An arginine-rich surface is an awkward thing to bind. Each arginine ends in a charged group that needs water or a polar partner, yet its stem is a greasy chain that can be buried like any hydrocarbon. The site considered here, on an HTH LytTR-type domain-containing protein from a Bacteroidota bacterium, mixes several arginines with leucine and methionine along a helix and its neighbouring loops. The binder is a 63-residue miniprotein that meets it with two helices.

Target sequence: MTPQPNYFGNLAPKFNNSLRSSNFSDSRNPMGGLKNYVVLKSFKEGAVVIPYDRIVRIEAAKSYSMFYFADGQRFFSSHNLSYHTKQLDNRFFQRIHKSHIINLTQVKEVLNDKVKKVILQDGSLIEVSRRKASGFLRMFRLLSASLA

Starting binder: QQEQEEEAEEMAEILQNGAAILKDLAEALENSDNPEERKEIIEAIPAVIKSVIEILEEFKEEQ

A model of the two together, with the target as the first chain:
Amino acid sequence: MTPQPNYFGNLAPKFNNSLRSSNFSDSRNPMGGLKNYVVLKSFKEGAVVIPYDRIVRIEAAKSYSMFYFADGQRFFSSHNLSYHTKQLDNRFFQRIHKSHIINLTQVKEVLNDKVKKVILQDGSLIEVSRRKASGFLRMFRLLSASLA
Amino acid sequence: QQEQEEEAEEMAEILQNGAAILKDLAEALENSDNPEERKEIIEAIPAVIKSVIEILEEFKEEQ
């Protein structure tokens, strides 16, 4: 069940962990060294800090959203996908379908079918809409190059 | 005309994202004392620049 550590290599931690060991030495601020996270509000109106590398995909649920995490847990958001598209860093997160935002660092395979699809680390198979395909592929190439 | 505006927006997004990645790599290099980590960062910078140039050439040929 544990996913392979790096489809793209260690992209998100690479940016964060390129700082010296001080990233994790601040015991009063466990998130002080992380640059790639999102703050979600919905659990008893509290704030939950979610690292980007925990998020695999976000699926539309009517006017709401469901986050799917790498450990198999889920998080229900009261905001729609458009809200999260603007909230999340589009270097890593791309809305590739009206019903899905995906984490590019969690892409396991890009299928070269008549209809473009991706397989994510959680095993899900997501269609890439025709309008989004070129932008997705270009951003995927750019991000992949950063792992050289 | 409308396709040209959409391509310009996509080009701007690629440039902005490439610049942000390069900025993060430069900061990582400035703060790294680990020789192996520094080598990886130094190799990634020209790879990102090359990728940006190749993508921009795709937009240039569509004109």

All structures and outcomes here come from computational prediction, and real binding may differ from them.

In the starting model, the binder's first helix runs from target Gly135 and Arg138 to the loop holding target Asn90 and Arg91. Its second helix follows the target helix from Ser146 back to Arg138. Each candidate carries mutations made on the parent sequence, meaning the best binder so far, and is compared with that parent.

Ile21→Met + Ala44→Ser + Ser51→Ala outperforms the starting binder in silico. On the first helix, Ile21 rests on target Arg91 and Leu142, and the longer, more flexible methionine also reaches target Met31 and Leu143. On the second, Ser44 turns a packing contact with target Ser146 into a hydrogen bond to its backbone, while Ala51 only grazes target Leu142 and Ala145. Fuller coverage of the hydrophobic patch is a plausible cause, though no mutation is tested alone. All three pass into the parent sequence.

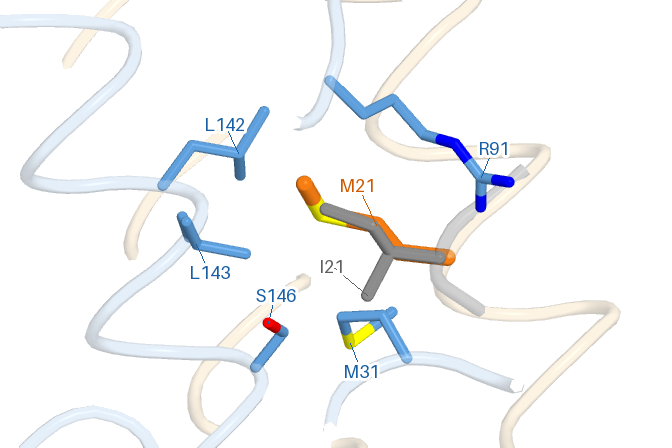
Ile21→Met near target Met31, Arg91, Leu142 and Leu143, with the old binder overlaid on the new pose; close-ups show old side chains in gray, new ones in orange and target residues in blue. Only one of the repeated predictions is pictured each time, with dashes for its possible hydrogen bonds; the text counts only contacts that most of the models share.

With Glu10→Thr + Val52→Leu + Phe59→Tyr, the computed result is about level with the parent. Threonine gives up the salt bridge from Glu10 to target Arg138, and Tyr59 makes less contact with that arginine than phenylalanine does. Binder Glu58 loses its bridge to it too. In exchange, Leu52 settles against target Leu142 and binder Met11 against Arg138. Gains and losses may cancel, and the parent stays.

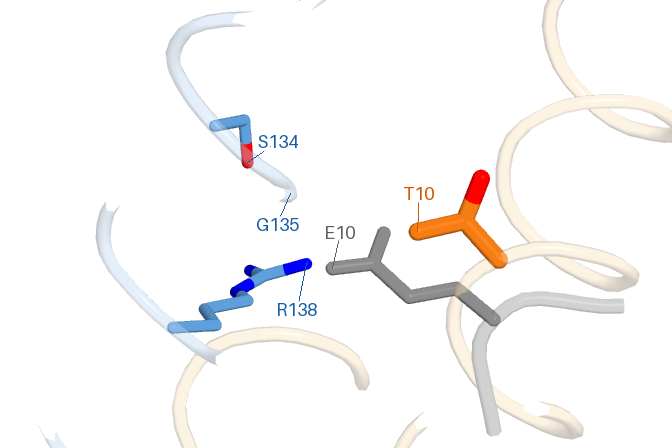
Glu10→Thr beside target Ser134, Gly135 and Arg138.

Ile14→Pro + Ala20→Ile + Ile55→Met underperforms badly in silico, leaving no reliable model of the complex. In the parent, Ile14 and Ile55 lie against target Arg138 from different helices, Ile14 also touches target Met139, and Ala20 meets target Arg91. Proline lacks the backbone NH that a helix needs, which makes it a suspect, but the other mutations could contribute.

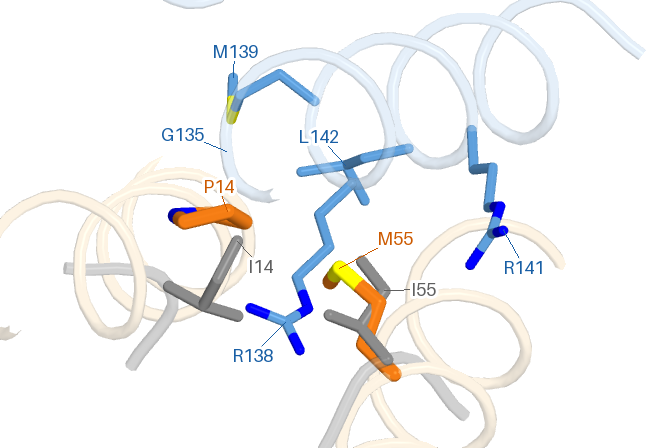
Ile14→Pro and Ile55→Met around target Arg138, Met139, Arg141 and Leu142.

Leu25→Pro + Glu37→Val + Val48→Ala also falls far below the parent, and the binder cannot be placed with confidence. Neither Leu25 nor Glu37 has a lasting target contact to lose, whereas Val48 sits against target Ser146. The proline may distort the first helix, and alanine may leave a gap where the valine was.

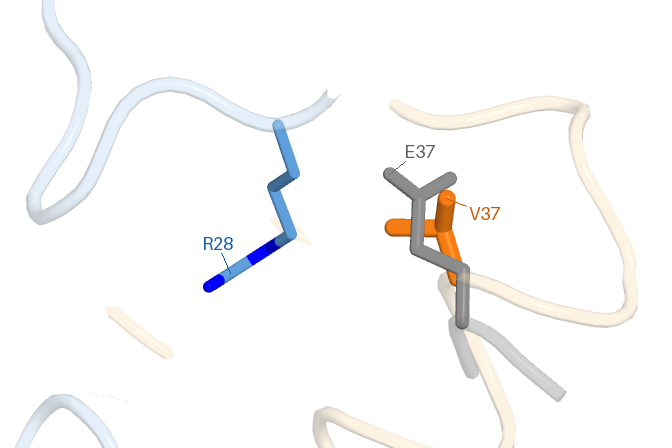
Glu37→Val near target Arg28, with the candidate overlaid on the parent's pose.

The single mutation Ile55→Thr underperforms by a wide margin in silico. No trustworthy pose remains. Threonine keeps the branched shape of isoleucine, but it is shorter and puts a hydroxyl where hydrocarbon lay against target Arg138. This suggests that a close nonpolar fit at position 55 matters to the whole interface.

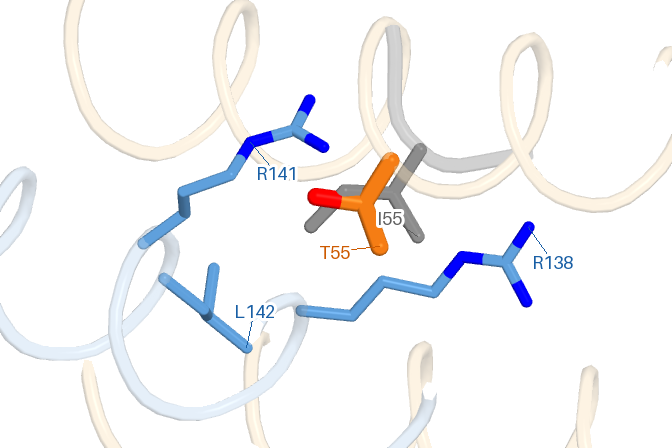
Ile55→Thr by target Arg138, Arg141 and Leu142, overlaid on the parent's pose.

For Met21→Ser + Glu37→Asp + Ser44→Trp, the prediction is far poorer than for the parent, with no settled binding arrangement. Serine is too short to replace the methionine across target Met31, Arg91, Leu142 and Leu143. Tryptophan brings a large ring to a spot where a small hydroxyl bonds to the backbone of target Ser146. Either could be responsible, while Glu37 has no persistent contact at stake.

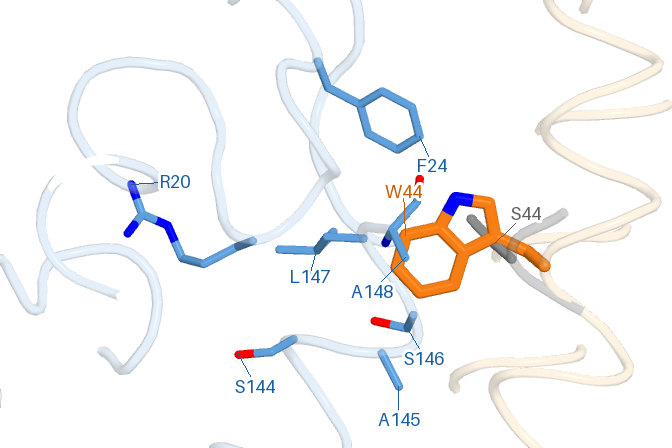
Ser44→Trp among target Arg20, Phe24 and Ser144 to Ala148, overlaid on the parent's pose.

Leu25→Lys outperforms the parent in silico. The leucine, on the first helix, makes no consistent contact with the target. Lysine lays its long stem against target Ser146 and donates a hydrogen bond to that residue's backbone. Carbonyls near the end of a helix often lack partners, which probably makes this a good place for an amino group. Lys25 joins the parent sequence.

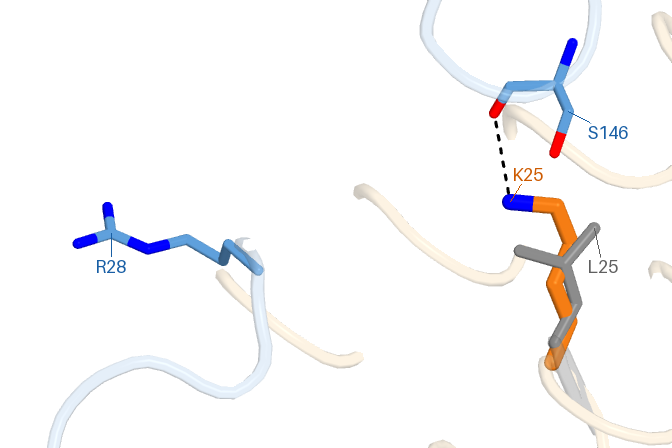
Leu25→Lys with target Arg28 and Ser146.

Glu10→Lys leaves the computed standing essentially unchanged. A salt bridge to target Arg138 gives way to a positive charge close beside it, and binder Glu58 also loses its bridge to that arginine, while Lys25 gains a further hydrogen bond to target Ser146. Since even a charge reversal is tolerated, the ion pair at position 10 seems to contribute little. The parent keeps its glutamate.

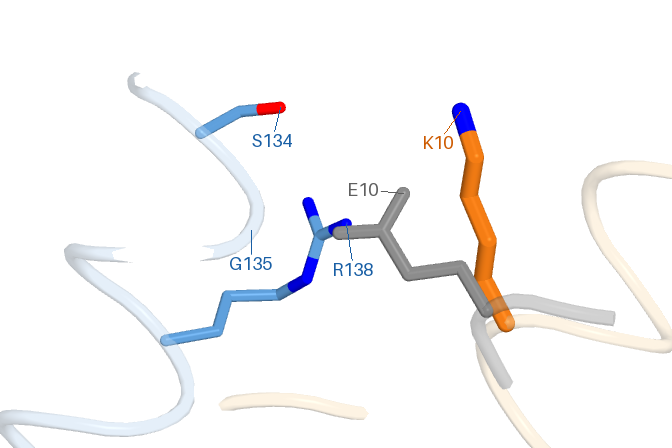
Glu10→Lys beside target Ser134, Gly135 and Arg138.

Glu10→Trp + Asn17→Asp + Ile55→Val underperforms severely in silico and yields no dependable pose. In the parent, Asn17 hydrogen-bonds to target Asn90 and nestles against target Arg91 and Met139. Aspartate has no side-chain donor and would carry a charge into that snug position. Valine shortens the contact with target Arg138 at position 55, already seen to be sensitive, and tryptophan replaces a salt bridge with bulk. The blame cannot be divided among them.

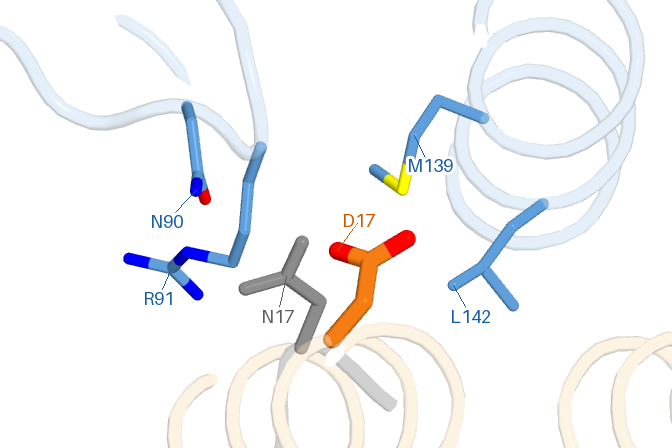
Asn17→Asp among target Asn90, Arg91, Met139 and Leu142, overlaid on the parent's pose.

Glu13→Ala + Asp24→Asn + Glu37→Asp comes out far behind the parent. Alanine drops the hydrogen bond from Glu13 to target Asn90, and neutral Asn24 only brushes target Arg91, with which aspartate forms a salt bridge. Asp37 loses a marginal contact with target Ser27. Binder Met21 now touches target Ser146, but the likeliest reading is that losing polar links to the Asn90 and Arg91 loop outweighs this.

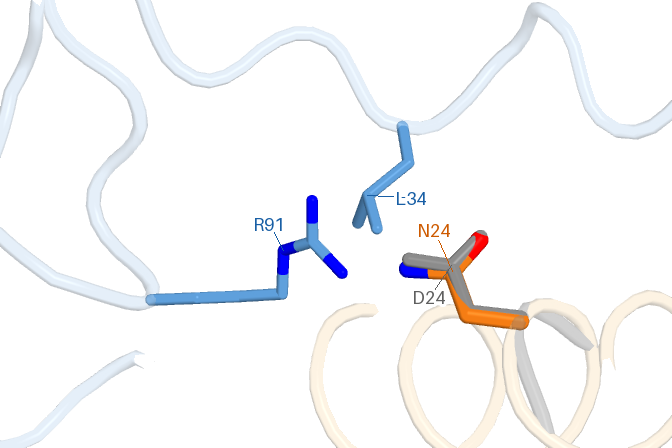
Asp24→Asn with target Leu34 and Arg91, the old binder overlaid on the new pose.

On its own, Val48→Met underperforms in silico. Both side chains lie against target Ser146, and binder Glu10 even gains a hydrogen bond to the backbone of target Gly135, so the contacts do not explain the decline. The compact valine may simply fit this spot better.

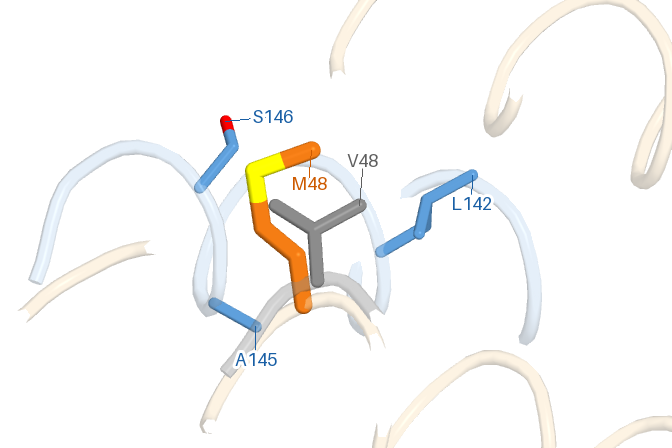
Val48→Met facing target Leu142, Ala145 and Ser146.

Gly18→Tyr likewise underperforms the parent. Despite its size, tyrosine has no more than the glancing contact with target Leu142 that glycine has, although binder Met21 picks up target Ser146. The cause is not evident from the contacts, but the ring may crowd neighbouring side chains on the first helix.

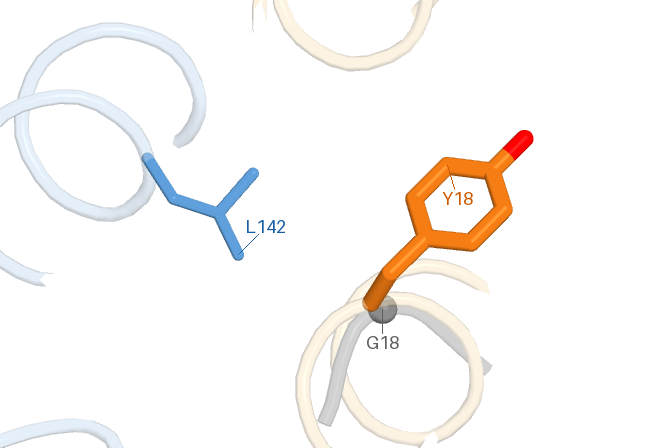
Gly18→Tyr next to target Leu142.

Glu13→Asp performs on a par with the parent in silico and is not retained. The shorter acid no longer hydrogen-bonds to target Asn90 or holds any other steady contact. That bond therefore looks dispensable, which shifts suspicion toward Asp24→Asn in the earlier candidate that also lost it.

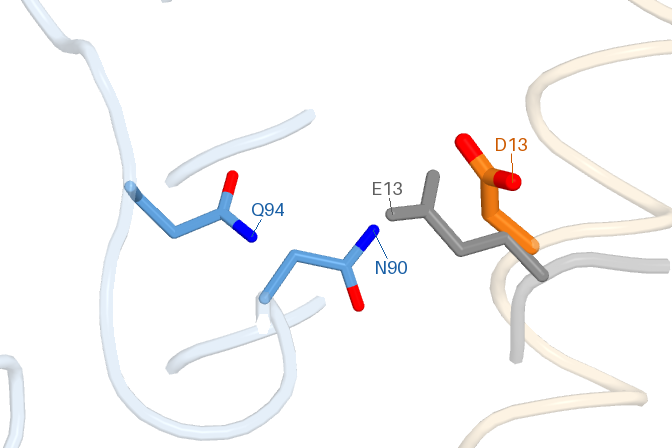
Glu13→Asp near target Asn90 and Gln94.

Asp24→Glu + Glu27→Arg + Glu58→Arg underperforms heavily, and no credible complex is predicted. All three original acids form salt bridges: Asp24 with target Arg91, Glu27 with target Lys35, and Glu58 with target Arg138 and Arg141. The new arginines would face like charges, and the longer Glu24 may miss the geometry of its pairing. Repulsion is a reasonable explanation, though it is not isolated here.

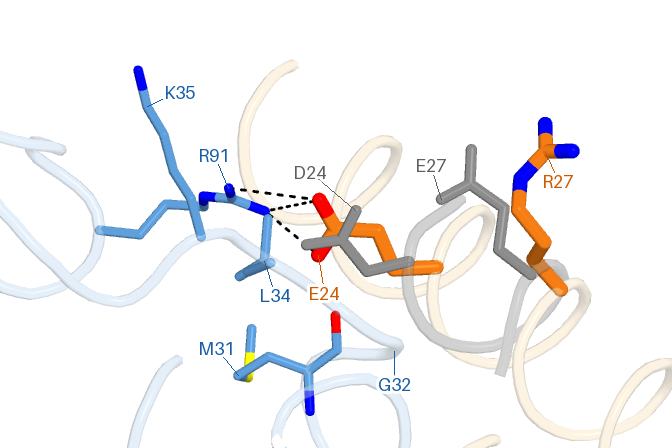
Asp24→Glu and Glu27→Arg by target Leu34, Lys35 and Arg91.

Glu10→Asp + Ile14→Phe + Met21→Tyr roughly ties with the parent in silico. Asp10 preserves the bridge to target Arg138, and Phe14 adds target Leu142 to its contacts with Arg138 and Met139. Tyr21 keeps the methionine's partners, extends to target Phe92 and Ser146, and hydrogen-bonds to the backbone of target Arg91. Meanwhile, binder Ala51 leaves Leu142 and Glu58 leaves Arg138. The rings fit, but the broader contact brings no net gain, and the parent is unchanged.

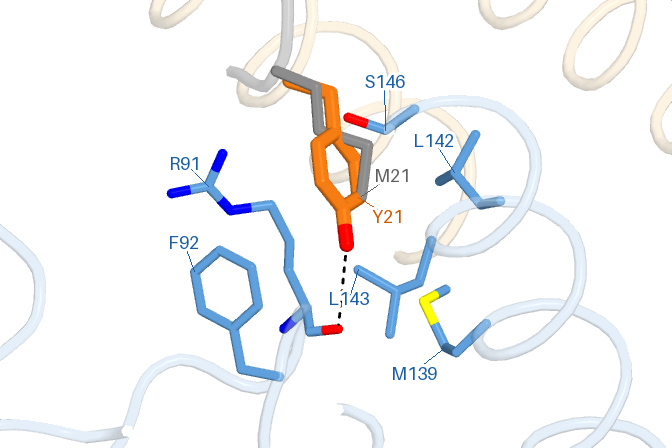
Met21→Tyr among target Arg91, Phe92, Leu142, Leu143 and Ser146.

Ile55→Met, this time alone, underperforms sharply in silico. Methionine still lies on target Arg138 and also reaches target Leu142. However, binder Ala51 loses contact with Leu142, Ala20 with target Arg91, and Glu58 with Arg138, despite small gains at Asp24 and Lys25. The longer chain may shift how the binder sits. Taken with the threonine and valine candidates, this suggests that position 55 needs isoleucine's particular size and shape as well as its nonpolar character.

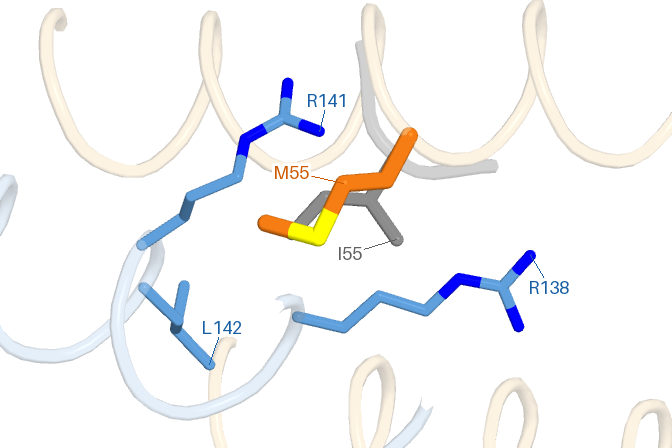
Ile55→Met against target Arg138, Arg141 and Leu142.

Lys25→Gln + Val48→Asn + Glu58→Lys does much worse than the parent, with its placement on the target left uncertain. Glutamine removes the charged donor at the backbone of target Ser146, and asparagine makes the neighbouring nonpolar contact polar. Lys58 puts a positive charge where glutamate pairs with target Arg138 and Arg141. Any of these could account for the loss.

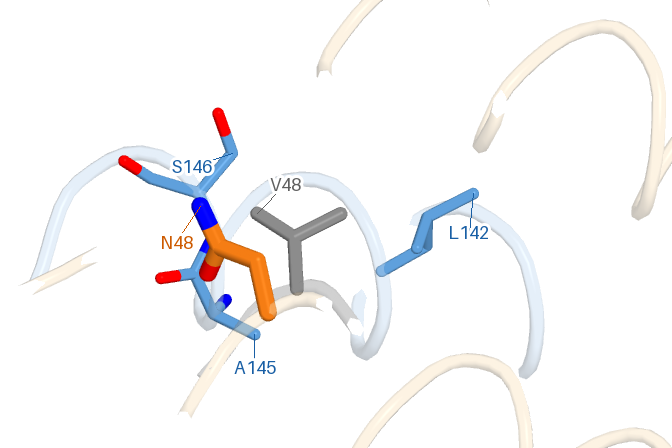
Val48→Asn by target Leu142, Ala145 and Ser146, overlaid on the parent's pose.

Ala20→Leu + Ala51→Thr + Phe59→Tyr outperforms the parent in silico. Leu20 rests on target Arg91, though without the alanine's backbone hydrogen bond. Thr51 spans target Arg141, Leu142 and Ala145, where alanine meets only Leu142. Tyr59 hardly touches target Arg138, and binder Met11 moves against it. Binder Glu54 gains a salt bridge to Arg141 and Lys25 another hydrogen bond to target Ser146, while Glu58 lets go of Arg138. Better filling at positions 20 and 51 may explain the gain, but the three mutations are not separated, and all are kept.

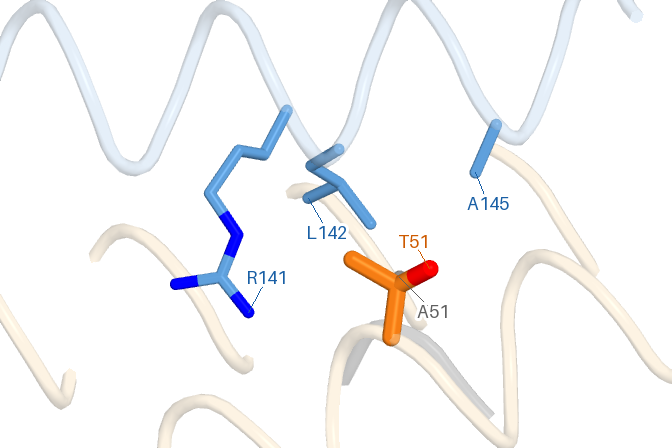
Ala51→Thr against target Arg141, Leu142 and Ala145.

This candidate is the best overall. It far outperforms the starting binder in silico, with a confidently modelled interface, and differs from it by Ala20→Leu + Ile21→Met + Leu25→Lys + Ala44→Ser + Ser51→Thr + Phe59→Tyr.

Final binder: QQEQEEEAEEMAEILQNGALMLKDKAEALENSDNPEERKEIIESIPAVIKTVIEILEEYKEEQ

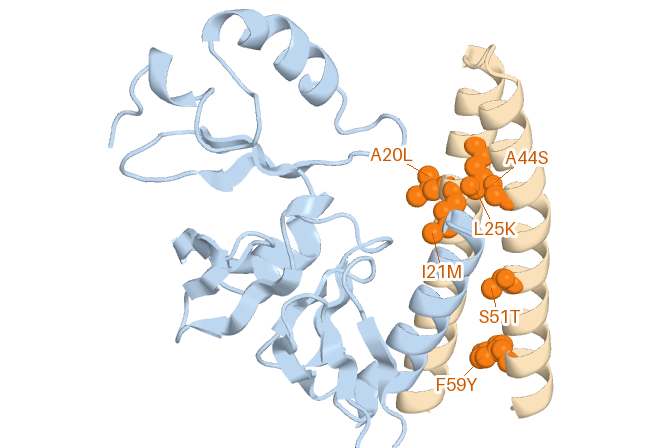
The final complex, with the target in pale blue, the binder in pale orange and side chains that differ from the start as orange spheres.

For this target, the predictions favor well-fitted nonpolar side chains on the arginine stems and the patch around Leu142. The clearest preferences are binder Ile55 against target Arg138 and Val48 against target Ser146. Binder positions 14 and 21 suit sizeable hydrophobic residues and appear to accept aromatic rings, while Leu20 and Thr51 fill out the contact with target Arg91 and Arg141. Among polar contacts, binder Lys25 at target Ser146 has the most direct support. Asn17 and Asp24 at the target's Asn90 and Arg91 loop, and an acid at binder position 58, look worth keeping, although that evidence comes from combined mutations. Binder positions 10 and 13 are more forgiving. The predictions argue against replacing Ile55, adding bulk at positions 18 or 48 and, less directly, putting proline in the first helix, shrinking Met21 or placing positive charges at positions 27 and 58.